# Replacements in an antibody Fv against a FeoA-like protein

The target was the ferrous iron transporter FeoA-like domain-containing protein from Cyclobacteriaceae.

Target sequence: MTAARLNNNTVHEIASITNSNLLVRMMEMGVLPGKKISLLKKAPFNGPMAFIIDGNILALRIEEADLIHLKAE

Starting Fv, with heavy (HC) and light (LC) chains each numbered sequentially: VH: EVQLLESGGGLVQPGGSLRLSCAASGFTFSDHVMAWVRQAPGKGLEWVSRIYLNDDNTHYADSVKGRFTISRDNSKNTLYLQMNSLRAEDTAVYYCAGPADLSDFDSLELISGALAHWGQGTLVTVSS VL: DIQMTQSPSSLSASVGDRVTITCRASQSIGNQLAWYQQKPGKAPKLLIYKASTLHTGVPSRFSGSGSGTEFSLTISGLQPDDFATYYCQQDSGTTVTFGQGTKVEIK

Predicted starting complex, target first:
């Protein structure tokens, strides 16, 4: 399951991030394995999603959020 | 127009309790992260607590952890601070504060938590 | 917690002066820094967020710079309305920390 599929405010843990040209930028913004993540807000019309990652609020497009894989549970 | 109005301050003895309220209007309260910030007389600003969109996602300053509880009632557009086991050093003006609307963010961007909206403050005095 | 150290703690200046206030973080906070102005008996007013972005309605004589651990607030052409106390604030991670404040007084 990826962060792009979140539809409520439940806290999850980041398992891995798909290797892409965005990986370094995402890691610099705190997107790291082991970090807690939750959905804060979802903009309408497939707009950006806002996530809380270890206290920081990060805006991602759906395709960017789809790079973030969550631990199973 | 955004308005934040604090209430519930007053004089209380050490070890006592108070509950502060903040009535919010002029924005969609349920979509906003909220905070309490305090200022002791003649001193600087001290962040107290932050609450995201519900009571399950909160953070506290070490100085109040275990004694204070932030909460919200989104149906009443109201933020709360329950203060227990009060000490003299908790004497301060308590401000309700919130950031700007989240709707103006771009992709791959950290959204600022800077506090754009502030109430007038309510004075809490802890004295025997 | 991330410690925020402001300098100077106070300064005296004249109308028209250029003043600079600095703020240092104990660890990198990227651009997650804000500046506030506060006058006696009033709530703080947001001036700058994301280190260098002016908040709506703030005069252009205010500017912010810096990233990582070192930040500055500059007032170019100080006005009578600018005599106040200024605070920096970090908002990186789960906690929030203010600097101890800088009082700008008329000389």
């Amino acid at each position: 399951m990826t962060a792009a599929r979140l539809n409520n405010n439940t806290v999850h843990e980041i398992a891995s991030i798909t290797n892409s040209n965005l990986l370094v930028r995402m890691m610099e913004m705190g997107v790291l394995p082991g970090k807690k993540i939750s959905l804060l807000k979802k903009a309408p019309f497939n707009g950006p999603m806002a996530f809380i990652i270890d206290g920081n609020i990060l805006a991602l497009r759906i395709e960017e959020a789809d790079l973030i894989h969550l631990k199973a549970e | 127009e955004v308005q934040l109005l604090e209430s519930g301050g007053g004089l209380v003895q050490p070890g006592g309790s108070l509950r502060l309220s903040c009535a919010a209007s002029g924005f969609t309260f349920s979509d906003h992260v909220m905070a309490w910030v305090r200022q002791a007389p003649g001193k600087g600003l001290e962040w107290v607590s932050r609450i995201y969109l519900n009571d399950d996602n909160t953070h506290y300053a070490d100085s109040v952890k275990g004694r204070f509880t932030i909460s919200r009632d989104n149906s009443k557009n109201t933020l709360y601070l329950q203060m227990n086991s009060l000490r003299a050093e908790d004497t301060a003006v308590y401000y309700c504060a919130g950031p700007a609307d989240l709707s103006d963010f771009d992709s791959l961007e950290l959204i600022s938590g800077a506090l754009a909206h502030w109430g007038q403050g309510t004075l809490v005095t802890v004295s025997s | 917690d991330i410690q925020m150290t402001q300098s100077p703690s106070s300064l005296s200046a004249s109308v028209g002066d250029r003043v600079t206030i600095t703020c240092r973080a104990s660890q990198s906070i990227g651009n997650q820094l804000a500046w506030y102005q506060q006058k006696p008996g009033k709530a703080p007013k947001l001036l700058i967020y994301k280190a260098s972005t002016l908040h709506t309605g703030v005069p252009s004589r205010f500017s912010g710079s810096g990233s990582g651990t070192e930040f500055s607030l500059t007032i170019s052409g100080l006005q009578p309305d600018d005599f106040a106390t200024y605070y920096c604030q970090q908002d990186s991670g789960t906690t929030v920390t203010f600097g101890q404040g800088t009082k700008v007084e008329i000389k």

Every structure and effect reported here came from a computed model of the interface, not from measurement.

## Trial 1: LC Gln32Ile and LC Gly93Asp

The LC Gln32Ile, Gly93Asp variant was predicted to bind far worse than its parent, the starting design. In the parent, LC Gln32 in CDR-L1 grazed target Asn56, and the backbone of LC Gly93 in CDR-L3 hydrogen-bonded to it. The variant could not be placed reliably. An aspartate may have strained the loop or repelled target Asp54.

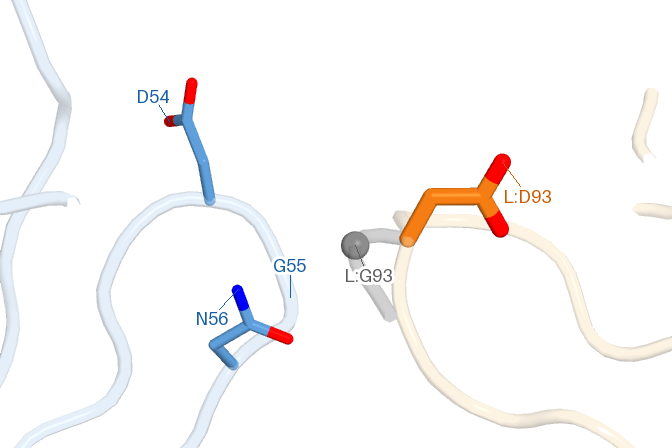
LC Gly93Asp, old residue in gray and new in orange, with target Asp54, Gly55 and Asn56 in blue. Here and below, any dashes link polar atoms that lie close in one sampled model; the text counts only contacts that most of the models share.

## Trial 2: HC Leu110Asn and LC Ser92Phe

HC Leu110Asn with LC Ser92Phe weakened predicted binding. HC Leu110 in CDR-H3 had rested against target Leu58, while LC Ser92 had only brushed target Asn56. No dependable complex emerged, but trading a leucine pairing for a polar amide plausibly cost hydrophobic contact.

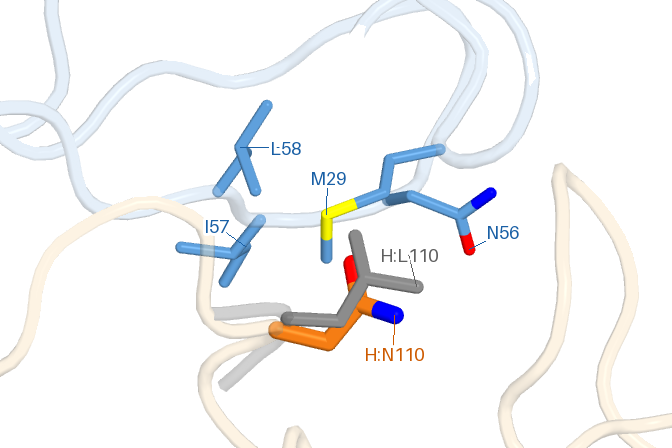
HC Leu110Asn with target Met29, Asn56, Ile57 and Leu58.

## Trial 3: HC Leu102Pro and HC Ser107Phe

Once HC Leu102Pro and Ser107Phe were in the sequence, expected affinity was lower. In the parent's CDR-H3, HC Leu102 met target Leu40, and HC Ser107 lay against target Arg61 and hydrogen-bonded to Glu64. The variant's placement was uncertain; proline may have distorted the loop, or phenylalanine crowded a polar site.

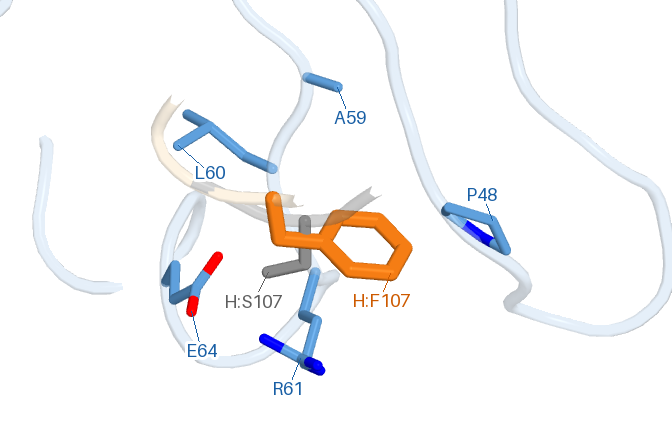
HC Ser107Phe with target Pro48, Arg61 and Glu64.

## Trial 4: HC Leu102Asn and HC Leu108Arg

The HC Leu102Asn, Leu108Arg variant was predicted to bind worse. HC Leu108 had nestled among target Leu22, Arg25, Leu60 and Glu64, with a backbone hydrogen bond to Ala59. The model settled on no clear arrangement. Arginine probably suited neither the target's leucines nor its positive Arg25, and asparagine offered target Leu40 little nonpolar surface.

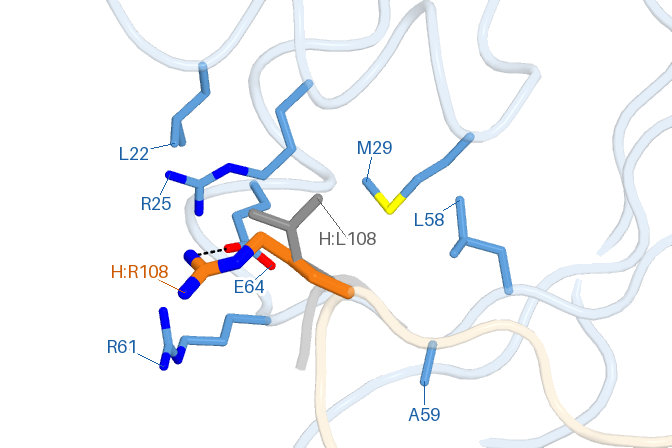
HC Leu108Arg with target Leu22, Arg25, Met29 and Glu64.

## Trial 5: HC Phe105Tyr and HC Ser107Arg

HC Phe105Tyr with Ser107Arg made modelled binding far weaker, so the starting design remained the parent. HC Phe105 had covered target Pro48, Ala50 and Ala59. Without a trustworthy structure, two explanations stayed open: an added hydroxyl on that nonpolar patch, or a positive charge beside target Arg61.

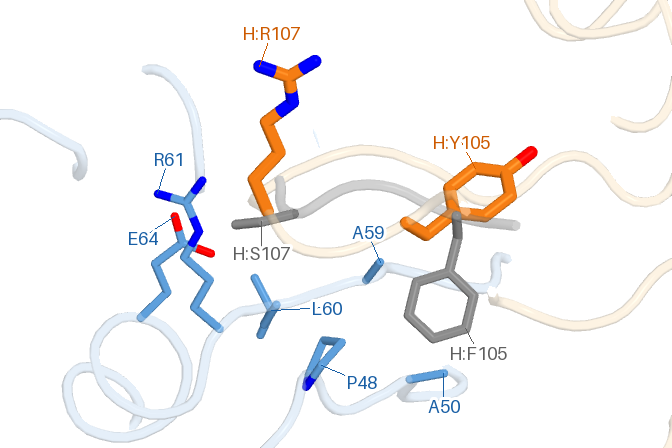
HC Phe105Tyr and Ser107Arg with target Pro48, Ala50, Ala59 and Arg61.

## Trial 6: HC Gly113Gln and LC Thr94Glu

With HC Gly113Gln and LC Thr94Glu in place, predicted affinity was higher, and this variant became the parent. HC Gly113 had made no lasting contact, whereas glutamine reached target Ile57 and hydrogen-bonded to the backbone of Gly55. LC Thr94 had skimmed target Asp54 and Gly55; glutamate lay against Asp54 despite their like charges. The glutamine seemed the likelier contributor, though neither replacement was tested alone.

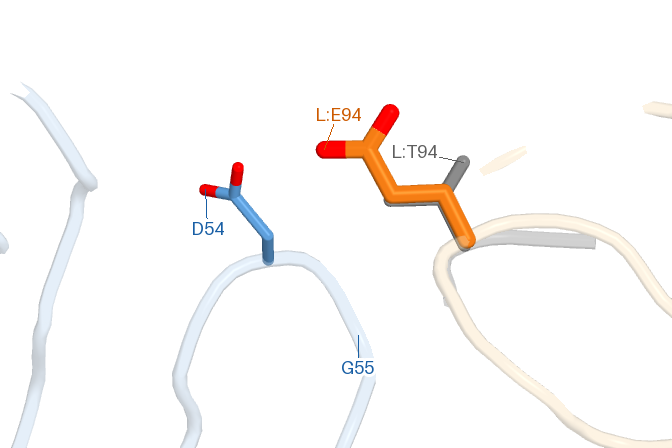
LC Thr94Glu with target Asp54 and Gly55.

## Trial 7: HC Leu108Phe and LC Glu94Lys

The HC Leu108Phe, LC Glu94Lys variant was predicted to bind about as well as the parent and was not kept. The phenylalanine exchanged contact with target Leu22 for Met26, and HC Leu110 gained target Met29. LC Lys94 turned the like-charge pairing with target Asp54 into a salt bridge. These seemingly favorable contacts did not explain the lack of gain.

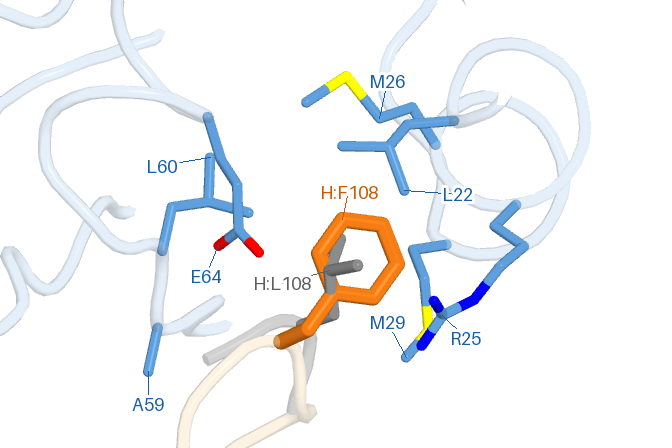
HC Leu108Phe with target Leu22, Arg25, Met26 and Met29.

## Trial 8: HC Leu108Phe and HC Glu109Gln

HC Leu108Phe with Glu109Gln improved computed binding, and both were carried forward. The ring met target Met26 in place of Leu22 and Met29, keeping Arg25, Leu60 and Glu64. Both positions retained their backbone hydrogen bonds with target Ala59. Aromatic rings often pair well with methionine, but the same phenylalanine had brought no net gain in trial 7. Either removing the HC Glu109 charge helped, or LC Lys94 had masked a benefit.

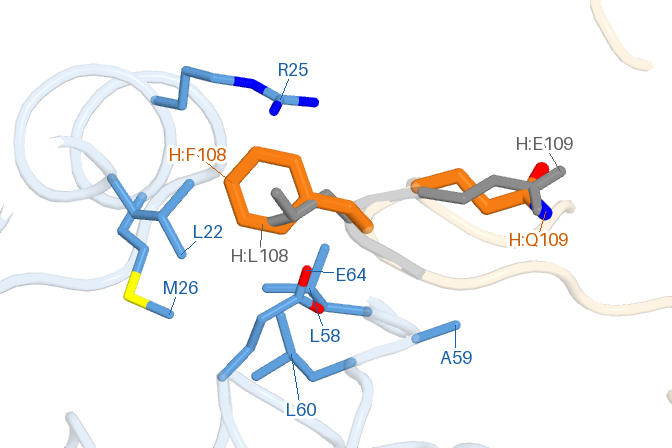
HC Leu108Phe and Glu109Gln with target Arg25, Met26, Ala59 and Leu60.

## Trial 9: HC Asp104Tyr and HC Asp106Tyr

Once HC Asp104Tyr and Asp106Tyr were introduced, expected affinity rose, giving a new parent. Before and after, HC position 104 had no persistent target contact, and HC position 106 only grazed target Ala59. Contacts therefore did not explain the gain; removing negative charge or changing the shape of CDR-H3 may have mattered.

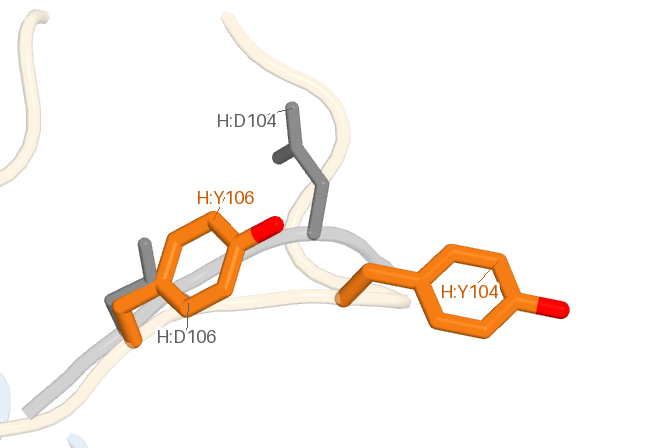
HC Asp104Tyr and Asp106Tyr, with no target residue near enough to draw.

## Trial 10: HC Ser107Asp and HC Leu110Met

The HC Ser107Asp, Leu110Met variant was predicted to bind far worse. HC Ser107 had fitted against target Leu60 and Arg61; aspartate instead formed a salt bridge with Arg61. At HC position 110, methionine kept target Met29 but left Leu58 for Asn56. HC Asp56 also lost its hydrogen bond to target Asn9. The new charge pair apparently could not make up for the disturbed fit.

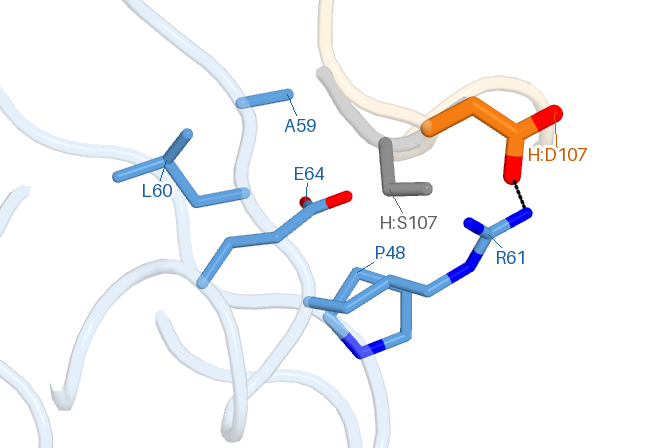
HC Ser107Asp with target Leu60, Arg61 and Glu64.

## Trial 11: HC Asn57Leu and HC Ser103Thr

HC Asn57Leu with Ser103Thr weakened modelled binding. HC Asn57 in CDR-H2 had leaned on target Ile52, whereas leucine only brushed Ile52 and Ser38. HC Thr103 lacked the serine's faint contact with target Lys41. The HC Asp56 bond to target Asn9 and the HC Leu102 contact with target Leu40 also disappeared, suggesting that neighboring residues had shifted.

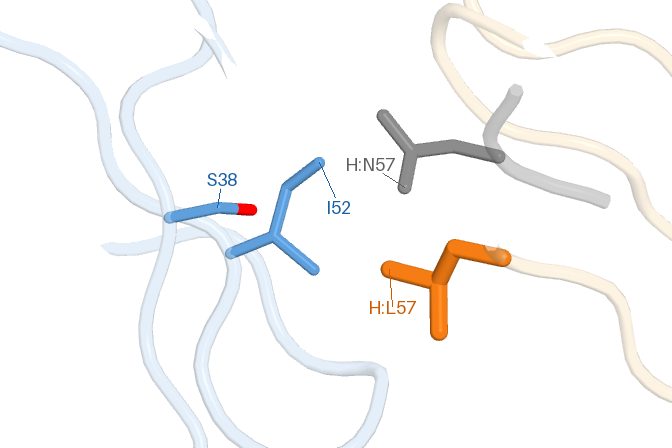
HC Asn57Leu with target Ser38 and Ile52.

## Trial 12: HC Gln109Met and LC Ser92Asn

With HC Gln109Met and LC Ser92Asn in the sequence, predicted affinity was essentially unchanged, and the parent stayed. HC Met109 kept the backbone bond with target Ala59, consistent with a position that works through its main chain. LC Asn92 lost a marginal contact with target Asn56. Other changes may have cancelled: HC Ser107 gained a hydrogen bond to target Glu64, for example, while HC Asp31 lost its salt bridge with target Lys41.

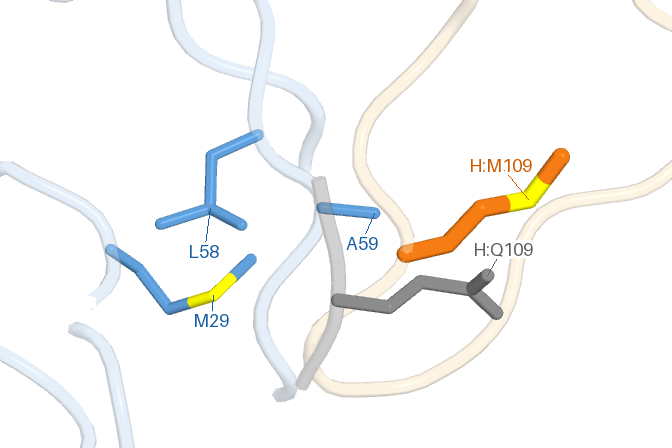
HC Gln109Met with target Met29, Leu58 and Ala59.

## Trial 13: HC Phe108Tyr and HC Leu110Met

The HC Phe108Tyr, Leu110Met variant was computed to bind far worse. Tyrosine hydrogen-bonded to target Glu64 but lost Leu22, Met26 and Leu60, all of which phenylalanine touched in this parent. The hydroxyl may have drawn the ring out of its hydrophobic seat. HC Met110 kept target Met29 and Leu58 and added Asn56, yet it had also featured in the large drop of trial 10, so either replacement could have been responsible.

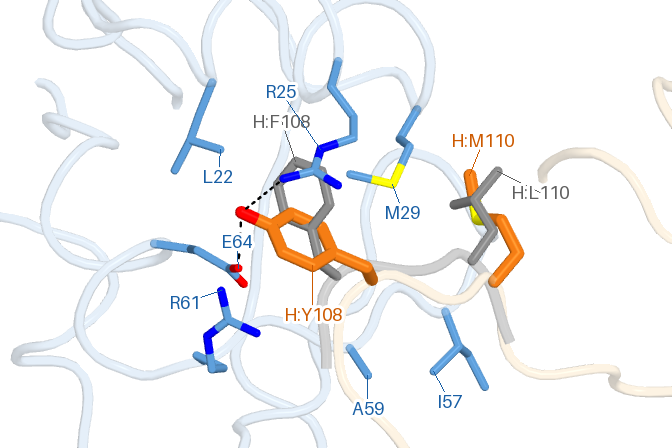
HC Phe108Tyr and Leu110Met with target Leu22, Arg25, Met29 and Glu64.

## Trial 14: HC Ser103Gln and HC Ser107Lys

HC Ser103Gln with Ser107Lys made predicted binding weaker. HC Gln103 lost the light touch on target Lys41, and HC Lys107 left target Leu60 and Arg61, merely skimming Ala59. Among other changes, HC Phe108 lost its backbone bond with target Ala59, and HC Leu102 left target Leu40. A long, positive side chain beside target Arg61 plausibly displaced the loop.

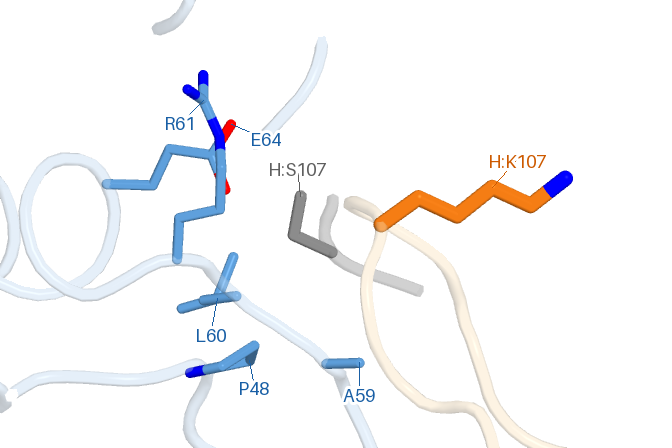
HC Ser107Lys with target Ala59, Leu60 and Arg61.

## Trial 15: HC Leu102Ile and HC Ile111Ser

Once HC Leu102Ile and Ile111Ser were present, expected affinity was far lower. HC Ile102 only grazed target Leu40, where leucine had sat firmly. HC Ser111 kept the backbone bond and contact with target Ile57 but no longer reached Ala59. HC Tyr52 also lost target Leu40 and Ile57. Thinner hydrophobic cover on the target's strands probably outweighed new contacts, such as HC Tyr104 with target Lys41 and Ala43.

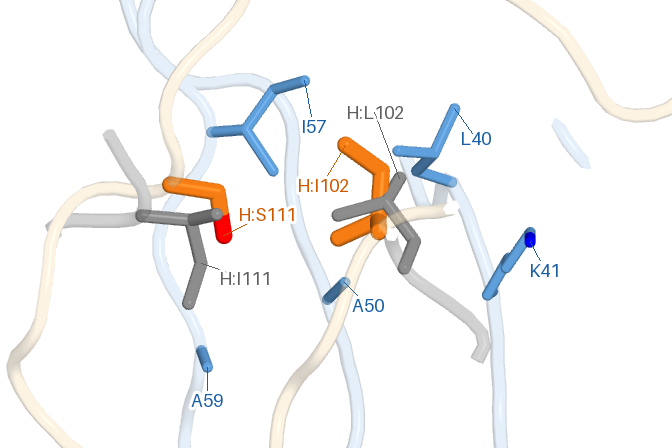
HC Leu102Ile and Ile111Ser with target Leu40, Ile57 and Ala59.

## Trial 16: HC Pro99Gly and HC Ser103Thr

The HC Pro99Gly, Ser103Thr variant was predicted to bind better and became the parent. Neither residue at HC position 99 engaged the target, and HC Thr103, like serine, only brushed target Lys41. HC Leu102, however, gained target Ile57. Since the threonine had also appeared in the losing pair of trial 11, glycine may have let CDR-H3 settle more closely, although its effect was not isolated.

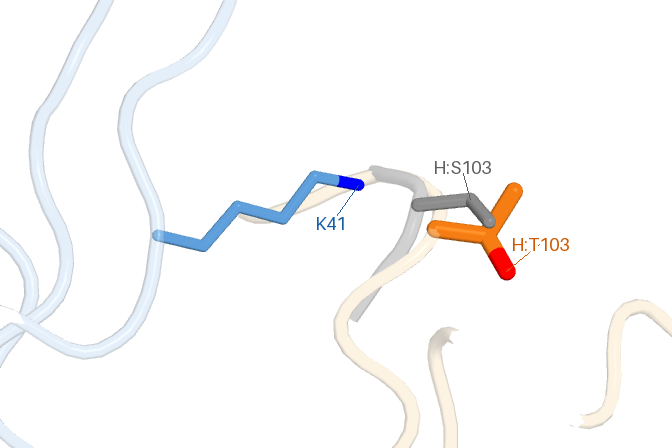
HC Ser103Thr with target Lys41.

## Trial 17: HC Leu102Arg and HC Thr103Ile

HC Leu102Arg with Thr103Ile greatly weakened computed binding. HC Leu102 had touched target Leu40 and Ile57, with a backbone hydrogen bond to Lys41; arginine held none of these. HC Ile103 reached target Leu40, but HC Tyr52, Phe105 and Ser107 lost target Leu40, Ala59 and Leu60, respectively. A charge at this hydrophobic site probably unseated the loop.

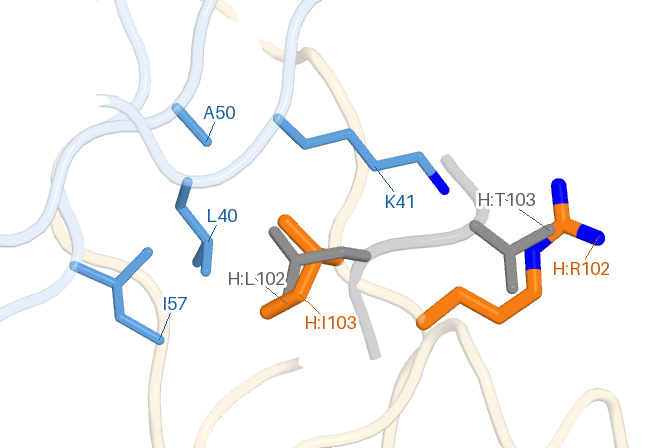
HC Leu102Arg and Thr103Ile with target Leu40, Lys41, Ala50 and Ile57.

## The final design

The best design came from trial 16 and was predicted to bind far better than the start, with a confidently modelled interface. It carried HC Pro99Gly, Ser103Thr, Asp104Tyr, Asp106Tyr, Leu108Phe, Glu109Gln and Gly113Gln, plus LC Thr94Glu.

Final sequence: VH: EVQLLESGGGLVQPGGSLRLSCAASGFTFSDHVMAWVRQAPGKGLEWVSRIYLNDDNTHYADSVKGRFTISRDNSKNTLYLQMNSLRAEDTAVYYCAGGADLTYFYSFQLISQALAHWGQGTLVTVSS VL: DIQMTQSPSSLSASVGDRVTITCRASQSIGNQLAWYQQKPGKAPKLLIYKASTLHTGVPSRFSGSGSGTEFSLTISGLQPDDFATYYCQQDSGETVTFGQGTKVEIK

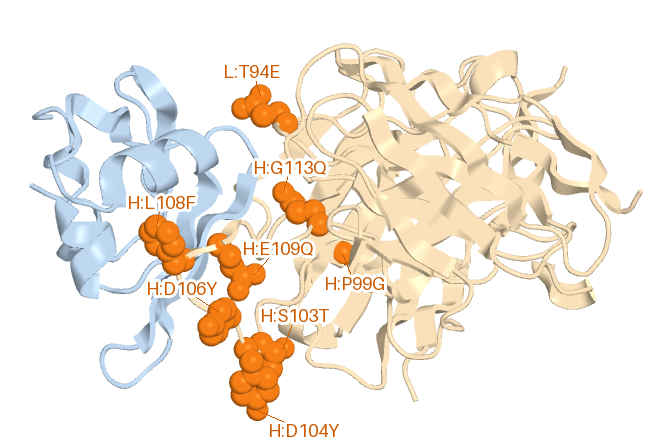
The final complex, with the target pale blue, the binder pale orange and side chains changed from the start as orange spheres.

## What this target wants from a binder

The predictions favored a CDR-H3 running along the target's Ile57 to Ala59 strand, held by backbone hydrogen bonds from HC positions 108, 109 and 111. Around it they favored nonpolar side chains: HC Leu102 on target Leu40 and Ile57, HC Phe105 on target Pro48 and Ala50, HC Phe108 against the target helix bearing Leu22 and Met26, HC Leu110 on target Leu58, and HC Ile111 on target Ile57 and Ala59.

The preferred design also had a small, neutral serine at HC position 107, fewer acidic residues in CDR-H3, and glycine at HC position 99. HC Tyr52 and Gln113 hydrogen-bonded to target Gly55, HC Asp31 paired with target Lys41, and LC Gln32 and Gly93 held target Asn56.

Because replacements came in pairs, single-position lessons remained inferences. The predictions argued against bulk or charge at HC position 107, hydroxyls on HC Phe105 or Phe108, and polar or reshaped substitutes for HC Leu102, Leu110 and Ile111. They did not reward a new salt bridge or hydrogen bond that came at the expense of hydrophobic fit.